How does a small helical protein grip a surface where greasy leucines and aromatic rings lie among histidines and charged side chains? It has to cover the nonpolar patches without stranding polar groups away from water. The target here is a hemerythrin domain-containing protein from Micromonospora. All structures and binding changes below come from computation, not from experiment.

Target sequence: MARDLLWVHDLIRRDLETVQGLSREVAAGVSGERVRAAIADLQTRGPLFQLKVNCLHFCEFVHHHHSLESAMLFPALRRADPELGPTVDRLESDHRRVAELLGRVESLAGELGGAGVDDDAAVRAELVAALDGLGSHLLEHLDFEESSVLATIRTMPALW

Starting binder: SGANKQALVDVYRGYKAYLRRLDRELDAYIASVRAQTGGEEAAREIENGRRQIAEQKARSLDRHLAFLRLNVRPENEEELGRLFAAAD

Structure prediction before any mutation:
């Protein structure tokens, strides 16, 4: 179970870097193509469509992972070591904050290519900022979880 | 435990909702390309969009199955399949 958690966290870290990189490329490298992109709406002309679908995939996977932790792992941690109560409270609070940031990213990804030319540039810039804010909080959360509960997880049976 | 089984069903429902969102994005993309371009360029753009969606669905499926298998004992896999079918 501990190796599975680390493996999933590594996937999340790598996917985050991918979407952050794509977001910066779209914001920086497509300004001269904004007119064509707005006319072509949802086109796969380079990274715009790719950014949109990668953001959706990333947000779904993080929501999925946190849902399993909140429903299965965190209750098991509280039972295995009641002294982890405050730690699990922090982890649940982190999940709520991350969920809000994921919602913002999902909303902005949904708006990509659907707005007018001027609005699309603003959406791209907002998505870069939203991904940076999400990344900062998500990476801190993953690091804290790994440092705080991994030893206990190594002693626990499979959740189902 | 019933709570753990319900959590897995809820994750499966979320995954299916995600797959439906990808299909809607592809449908919207195809409609947009047909409205704005034609001929060979439209065919290439549609094929690129389909390929990207197919790749994301494959990645999502692989990660979902790997994560579920590592967290679900082999003897419970058939019951999980029945729970997912009931949730459809």
């Amino acid at each position: 179970m501990a190796r599975d958690l680390l493996w999933v966290h590594d996937l999340i870290r790598r996917d985050l870097e991918t979407v952050q990189g794509l977001s910066r490329e779209v914001a920086a490298g497509v300004s001269g193509e904004r007119v064509r992109a707005a006319i072509a709406d949802l086109q796969t002309r380079g990274p715009l469509f790719q950014l949109k679908v990668n953001c959706l995939h990333f947000c779904e996977f993080v929501h999925h992972h946190h849902s399993l932790e909140s429903a299965m792992l965190f209750p098991a941690l509280r039972r295995a070591d009641p002294e982890l109560g405050p730690t699990v409270d922090r982890l649940e609070s982190d999940h709520r904050r991350v969920a809000e940031l994921l919602g913002r990213v999902e909303s902005l990804a949904g708006e990509l290519g659907g707005a007018g030319v001027d609005d699309d540039a603003a959406v791209r810039a907002e998505l870069v900022a939203a991904l940076d804010g999400l990344g900062s909080h998500l990476l801190e959360h993953l690091d804290f979880e790994e440092s705080s509960v991994l030893a206990t997880i190594r002693t626990m049976p499979a959740l189902w | 435990s019933g709570a753990n089984k319900q959590a897995l069903v809820d994750v499966y429902r979320g995954y299916k909702a995600y797959l439906r969102r990808l299909d809607r994005e592809l449908d919207a993309y195809i409609a947009s390309v047909r409205a704005q371009t034609g001929g060979e360029e439209a065919a290439r753009e549609i094929e690129n969009g389909r390929r990207q969606i197919a790749e994301q669905k494959a990645r999502s499926l692989d990660r979902h199955l790997a994560f579920l298998r590592l967290n679900v004992r082999p003897e419970n896999e058939e019951e999980l399949g029945r729970l997912f079918a009931a949730a459809d």

The binder's first two helices lie along the target's helices, while its third helps enclose the target's terminal Trp160. Each design is compared with the parent, the best binder so far. Replacements always refer to the binder.

What does Y18I/A28S/F67L do to the starting binder?

Prediction: It binds far worse. In the parent, Tyr18 rests on the target's Leu56, His57 and Glu60, and Phe67 on its Val8 and Leu68; Ala28 has no steady partner. Losing both rings may be the cause, but the model cannot place this design reliably.

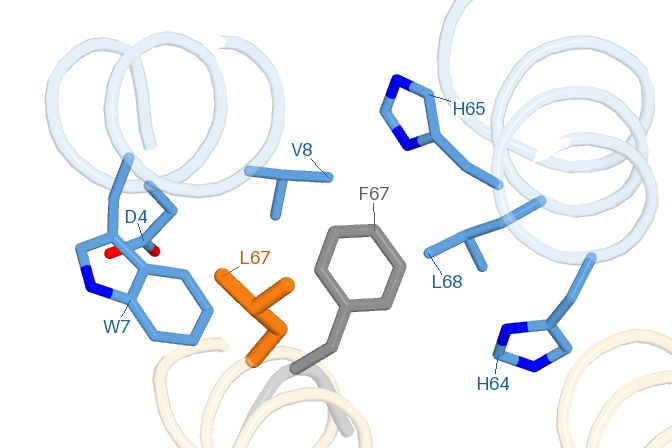
F67L near target Val8 and Leu68, with the old side chain gray, the new one orange and target residues blue. Only one of the repeated predictions is pictured each time, with dashes for its possible hydrogen bonds; the text goes by what most predictions agree on, which may be fewer bonds.

How does E25M/Q36Y/T37E fare?

Prediction: Binding is much weaker. Methionine cannot keep the salt bridge from Glu25 to the target's Lys52, while binder positions 36 and 37 start with little or no contact. With no trustworthy model of the complex, the cause stays open.

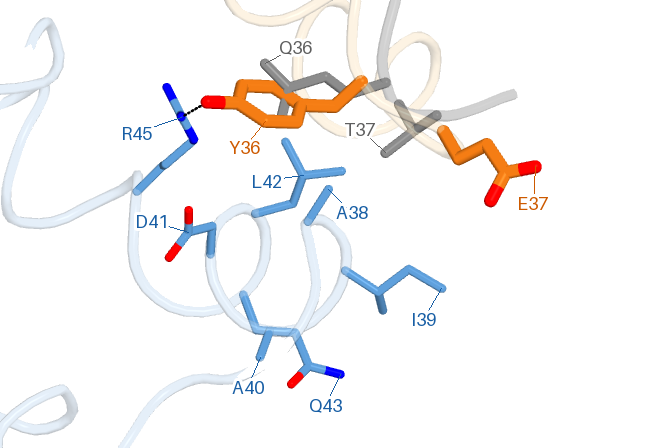
Q36Y and T37E near target Ile39, Ala40 and Gln43.

What follows from R69D/N76R?

Prediction: This design also binds far worse, and its placement is uncertain. The parent's Asn76, in helix 3, touches target Trp160. Its Arg69 has no steady contact, so any harm from reversing that charge may be indirect.

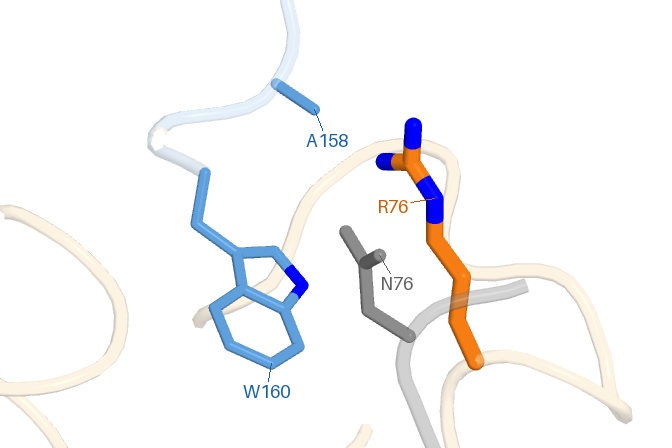
N76R near target Ala158 and Trp160.

What happens with Y18F/R51E/N71Y?

Prediction: It binds far better and becomes the parent. Asn71, at the end of helix 2, only grazes the target, whereas Tyr71 lies against target Leu68, Met72 and Leu159, and its backbone hydrogen-bonds with Leu159 and Trp160. Phe18 keeps the old packing but gives up the hydrogen bond to target His57, which the binder's Tyr15 now makes. Position 51 stays out of contact. Covering the nonpolar patch with Tyr71 is a plausible source of the gain, though no replacement is tested alone.

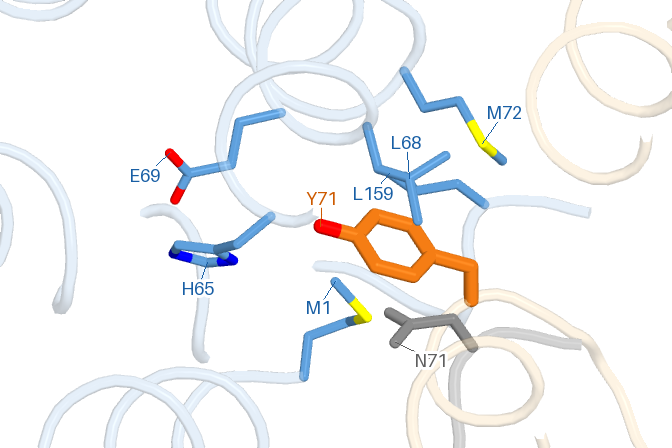
N71Y near target Leu68, Met72 and Leu159.

How does S32E/R63I/F67S compare with this parent?

Prediction: It binds worse. Phe67 spans the target's Val8, Phe61, His64, His65 and Leu68, while the small, polar serine reaches only Phe61. Ile63 gains contact with that same ring, and Glu32 with target Gly114 and Ala115, apparently without making up the loss.

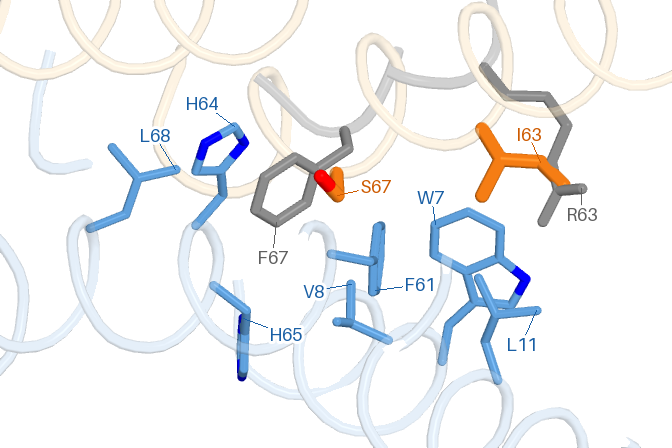
F67S and R63I near target Val8, Phe61 and Leu68.

What is the effect of V11A/S60H/E79D?

Prediction: Binding falls sharply, and the binder shifts on the target. Ala11 keeps target Leu68 but loses target His64. His60 presses against target His57, where serine made a hydrogen bond, and Asp79 still touches target Trp160. A gap at 11 or crowding at 60 could explain the shift.

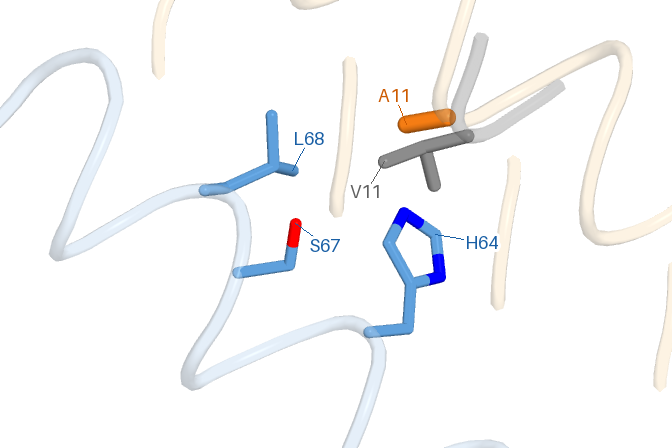
V11A near target His64 and Leu68.

What comes of K5N/E79F?

Prediction: The design binds much worse. Lys5 and Glu79 both flank target Trp160, and neither new side chain holds on to it. The binder's Leu8 loses it too. Although charged, lysine and glutamate have flexible carbon stretches that probably fit the indole better than a short amide or a rigid ring.

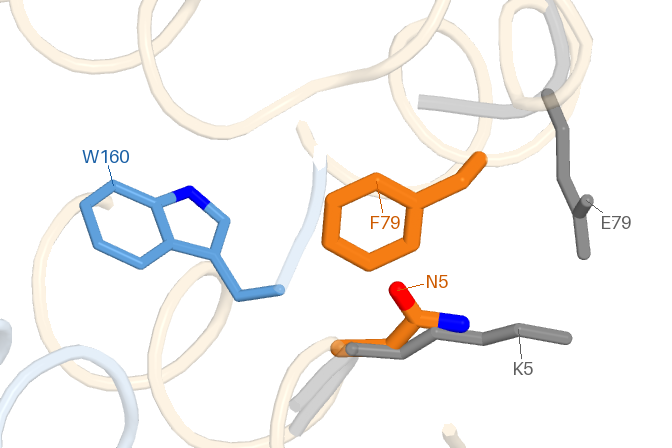
K5N and E79F near target Trp160.

Does Q36D/N76R change anything?

Prediction: Binding is about the same, and the parent stays. Asp36 turns a simple contact with target Arg45 into a salt bridge but sits near target Asp41, so attraction and repulsion may cancel. Arg76 keeps the contact with target Trp160. Its tolerance here casts suspicion on R69D in the earlier pair, although that had a different parent.

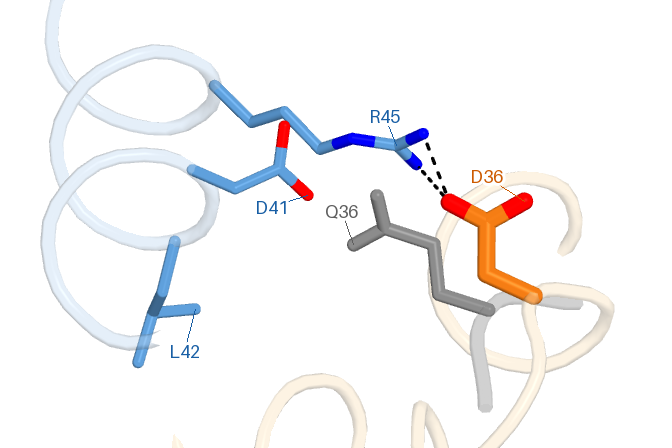
Q36D near target Asp41 and Arg45.

Where does L70V/Y71M lead?

Prediction: It binds far worse. Val70 still touches target Asp4, and Met71 keeps the tyrosine's partners and backbone hydrogen bonds. Helix 1 loses some packing and gains some, so the contacts do not explain a drop this large. Valine's weaker preference for helices might contribute.

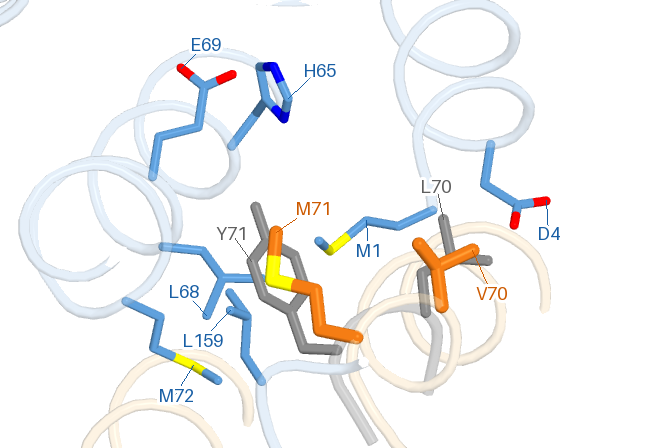
Y71M and L70V near target Asp4, Leu68, Met72 and Leu159.

What about F67L/Y71A/N76R?

Prediction: This one binds worse, in a shifted position. Leu67 and Arg76 keep their predecessors' partners. Ala71 retains target Met72 and the backbone hydrogen bonds but cannot reach target Leu68 or Leu159, suggesting that the ring adds something the backbone cannot supply.

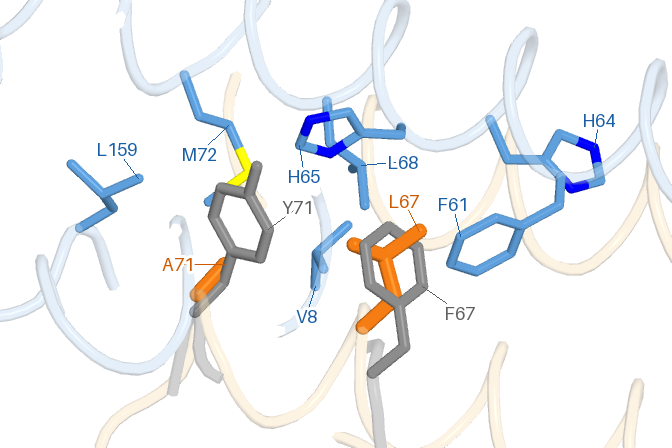
F67L and Y71A near target Phe61, Leu68, Met72 and Leu159.

How does the binder respond to N4D/V11H/Q36D?

Prediction: It binds much more weakly. Asp4 loses the asparagine's hydrogen bond to the backbone of target Leu159. His11 adds one to target Ser67 but puts a bulkier, polar ring against target Leu68. Asp36 again pairs with target Arg45 and was tolerated before, so the two replacements early in helix 1 are the likelier causes.

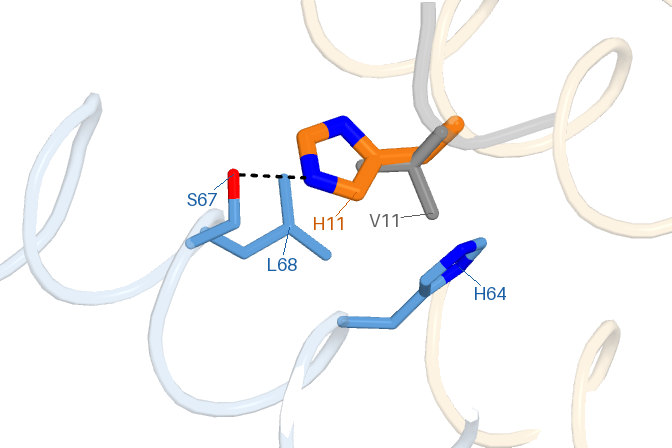
V11H near target His64, Ser67 and Leu68.

What does L22Q/E25Y/L80F bring?

Prediction: Binding is worse. Polar Gln22 gives up the leucine's nonpolar contact with target Val53. Tyr25 lies against target Lys52 without a salt bridge, and Phe80 still meets target Trp160. Either loss in helix 1 could contribute.

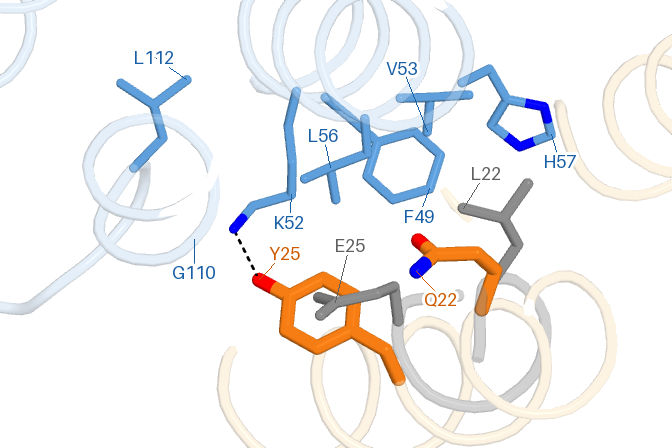
E25Y and L22Q near target Lys52, Val53 and Leu56.

What results from Y71F/V72A?

Prediction: The design binds far worse. Phe71 packs as tyrosine does, though the backbone hydrogen bond to target Leu159 disappears, and Ala72, in the following loop, still touches target Trp160. These modest changes hardly account for the outcome. The missing hydroxyl or a thinner wall around the indole may matter.

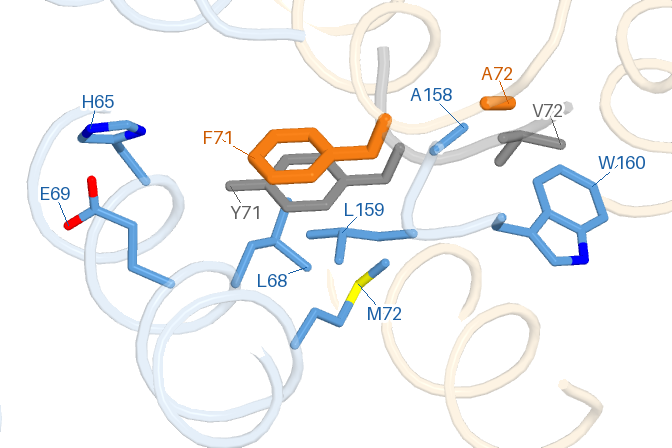
Y71F and V72A near target Met72, Leu159 and Trp160.

How does Y15P/H64T turn out?

Prediction: Binding drops steeply. Pro15 loses the tyrosine's packing and hydrogen bond with target His57, and Thr64 loses a hydrogen bond to the target's own His64. Proline also lacks the backbone NH that a helix needs, so it may distort helix 1.

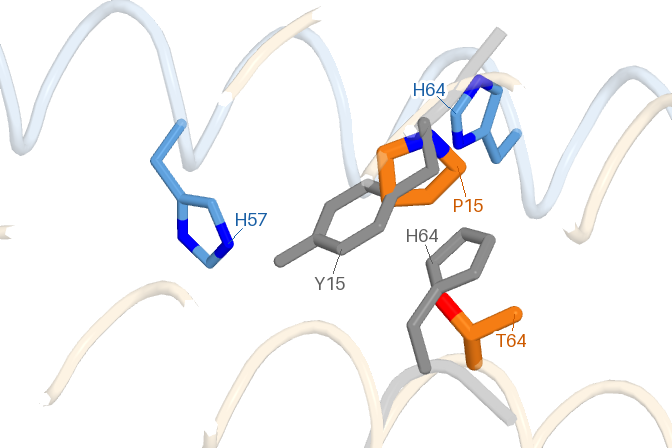
Y15P and H64T near target His57 and His64.

What is the outcome of G38S/S60A?

Prediction: It binds better and becomes the parent. Loop position 38 has no steady target contact before or after. Ala60 drops the serine's hydrogen bond and only brushes target His57, and the binder's Tyr15 lets go of that histidine too. Meanwhile, binder Arg21 gains a salt bridge to target Glu106. Alanine may steady helix 2 or let the surfaces settle differently, but its share cannot be separated from that of Ser38.

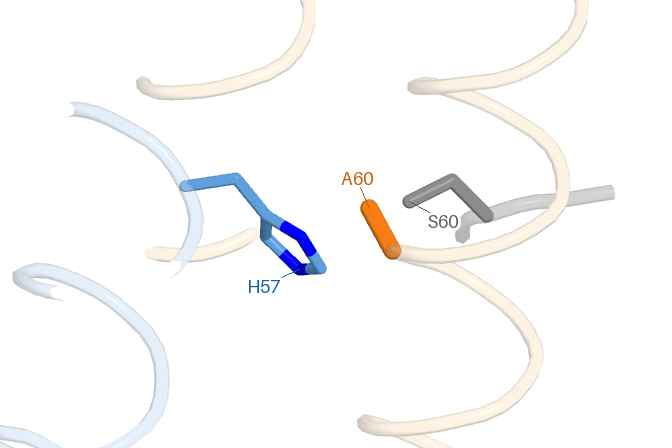
S60A near target His57.

How does E25A/Q52F/E79Q measure up?

Prediction: Binding is essentially unchanged, so the parent is kept. Ala25 gives up the salt bridge to target Lys52, while Phe52 adds target Val53 to the glutamine's contacts with Phe49 and Gln50. Gln79 stays on target Trp160. Either the salt bridge is worth little or the added packing offsets its loss.

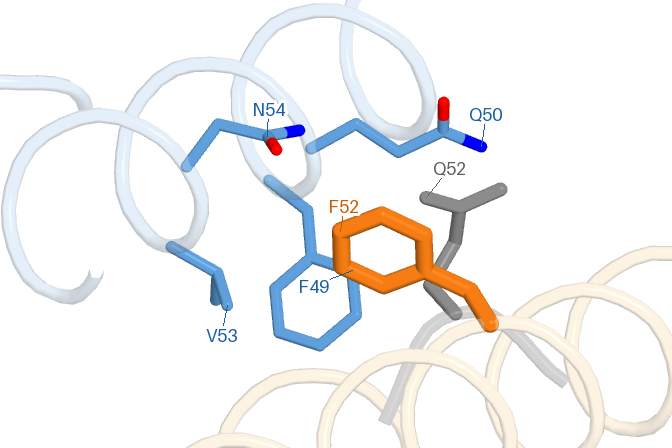
Q52F near target Phe49, Gln50 and Val53.

What does T37D/E45W do?

Prediction: It binds about as well as the parent and is not carried forward. Asp37 now reaches target Leu42. Trp45 spreads over target Leu42, Gln43, Gly46 and Pro47, where glutamate made only a glancing contact. Extra coverage at this edge seems to add little.

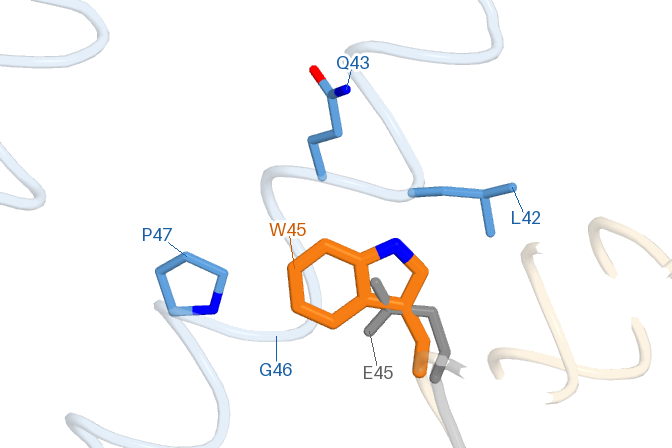
E45W near target Leu42, Gln43, Gly46 and Pro47.

The best design overall carries Y18F/G38S/R51E/S60A/N71Y. It is predicted to bind far better than the starting binder, with a confidently modelled interface.

Final binder: SGANKQALVDVYRGYKAFLRRLDRELDAYIASVRAQTSGEEAAREIENGREQIAEQKARALDRHLAFLRLYVRPENEEELGRLFAAAD

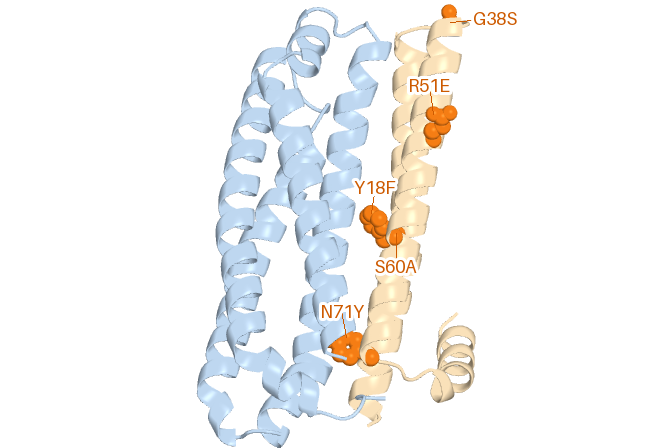
The final complex, with the target pale blue, the binder pale orange and side chains that differ from the start as orange spheres.

What does this target want from a binder? The predictions favor close nonpolar coverage, though each preference is inferred from replacements made in groups. On binder helix 2, they favor Phe67 across target Val8, Phe61 and Leu68, Tyr71 against target Leu68, Met72 and Leu159, leucine at 70 and a small alanine at 60. On helix 1, they favor Val11 beside target Leu68, Phe18 over target Leu56 and His57, and Leu22 on target Val53.

The favored design also surrounds target Trp160 with Lys5, Leu8, Val72, Asn76, Glu79, Leu80 and Leu83, and hydrogen-bonds to it through the backbone at 71 and 73. Long polar side chains suit binder positions 5 and 79. Its Arg21, Glu25 and Arg63 pair with target Glu106, Lys52 and Asp15, respectively, although the Glu25 bridge appears replaceable.

The predictions argue against shrinking binder positions 67, 70, 71 or 72, making 11 or 22 polar, crowding 60, or putting proline within helix 1. Added charge or bulk at the edge near target Leu42 and Arg45 brings no predicted gain.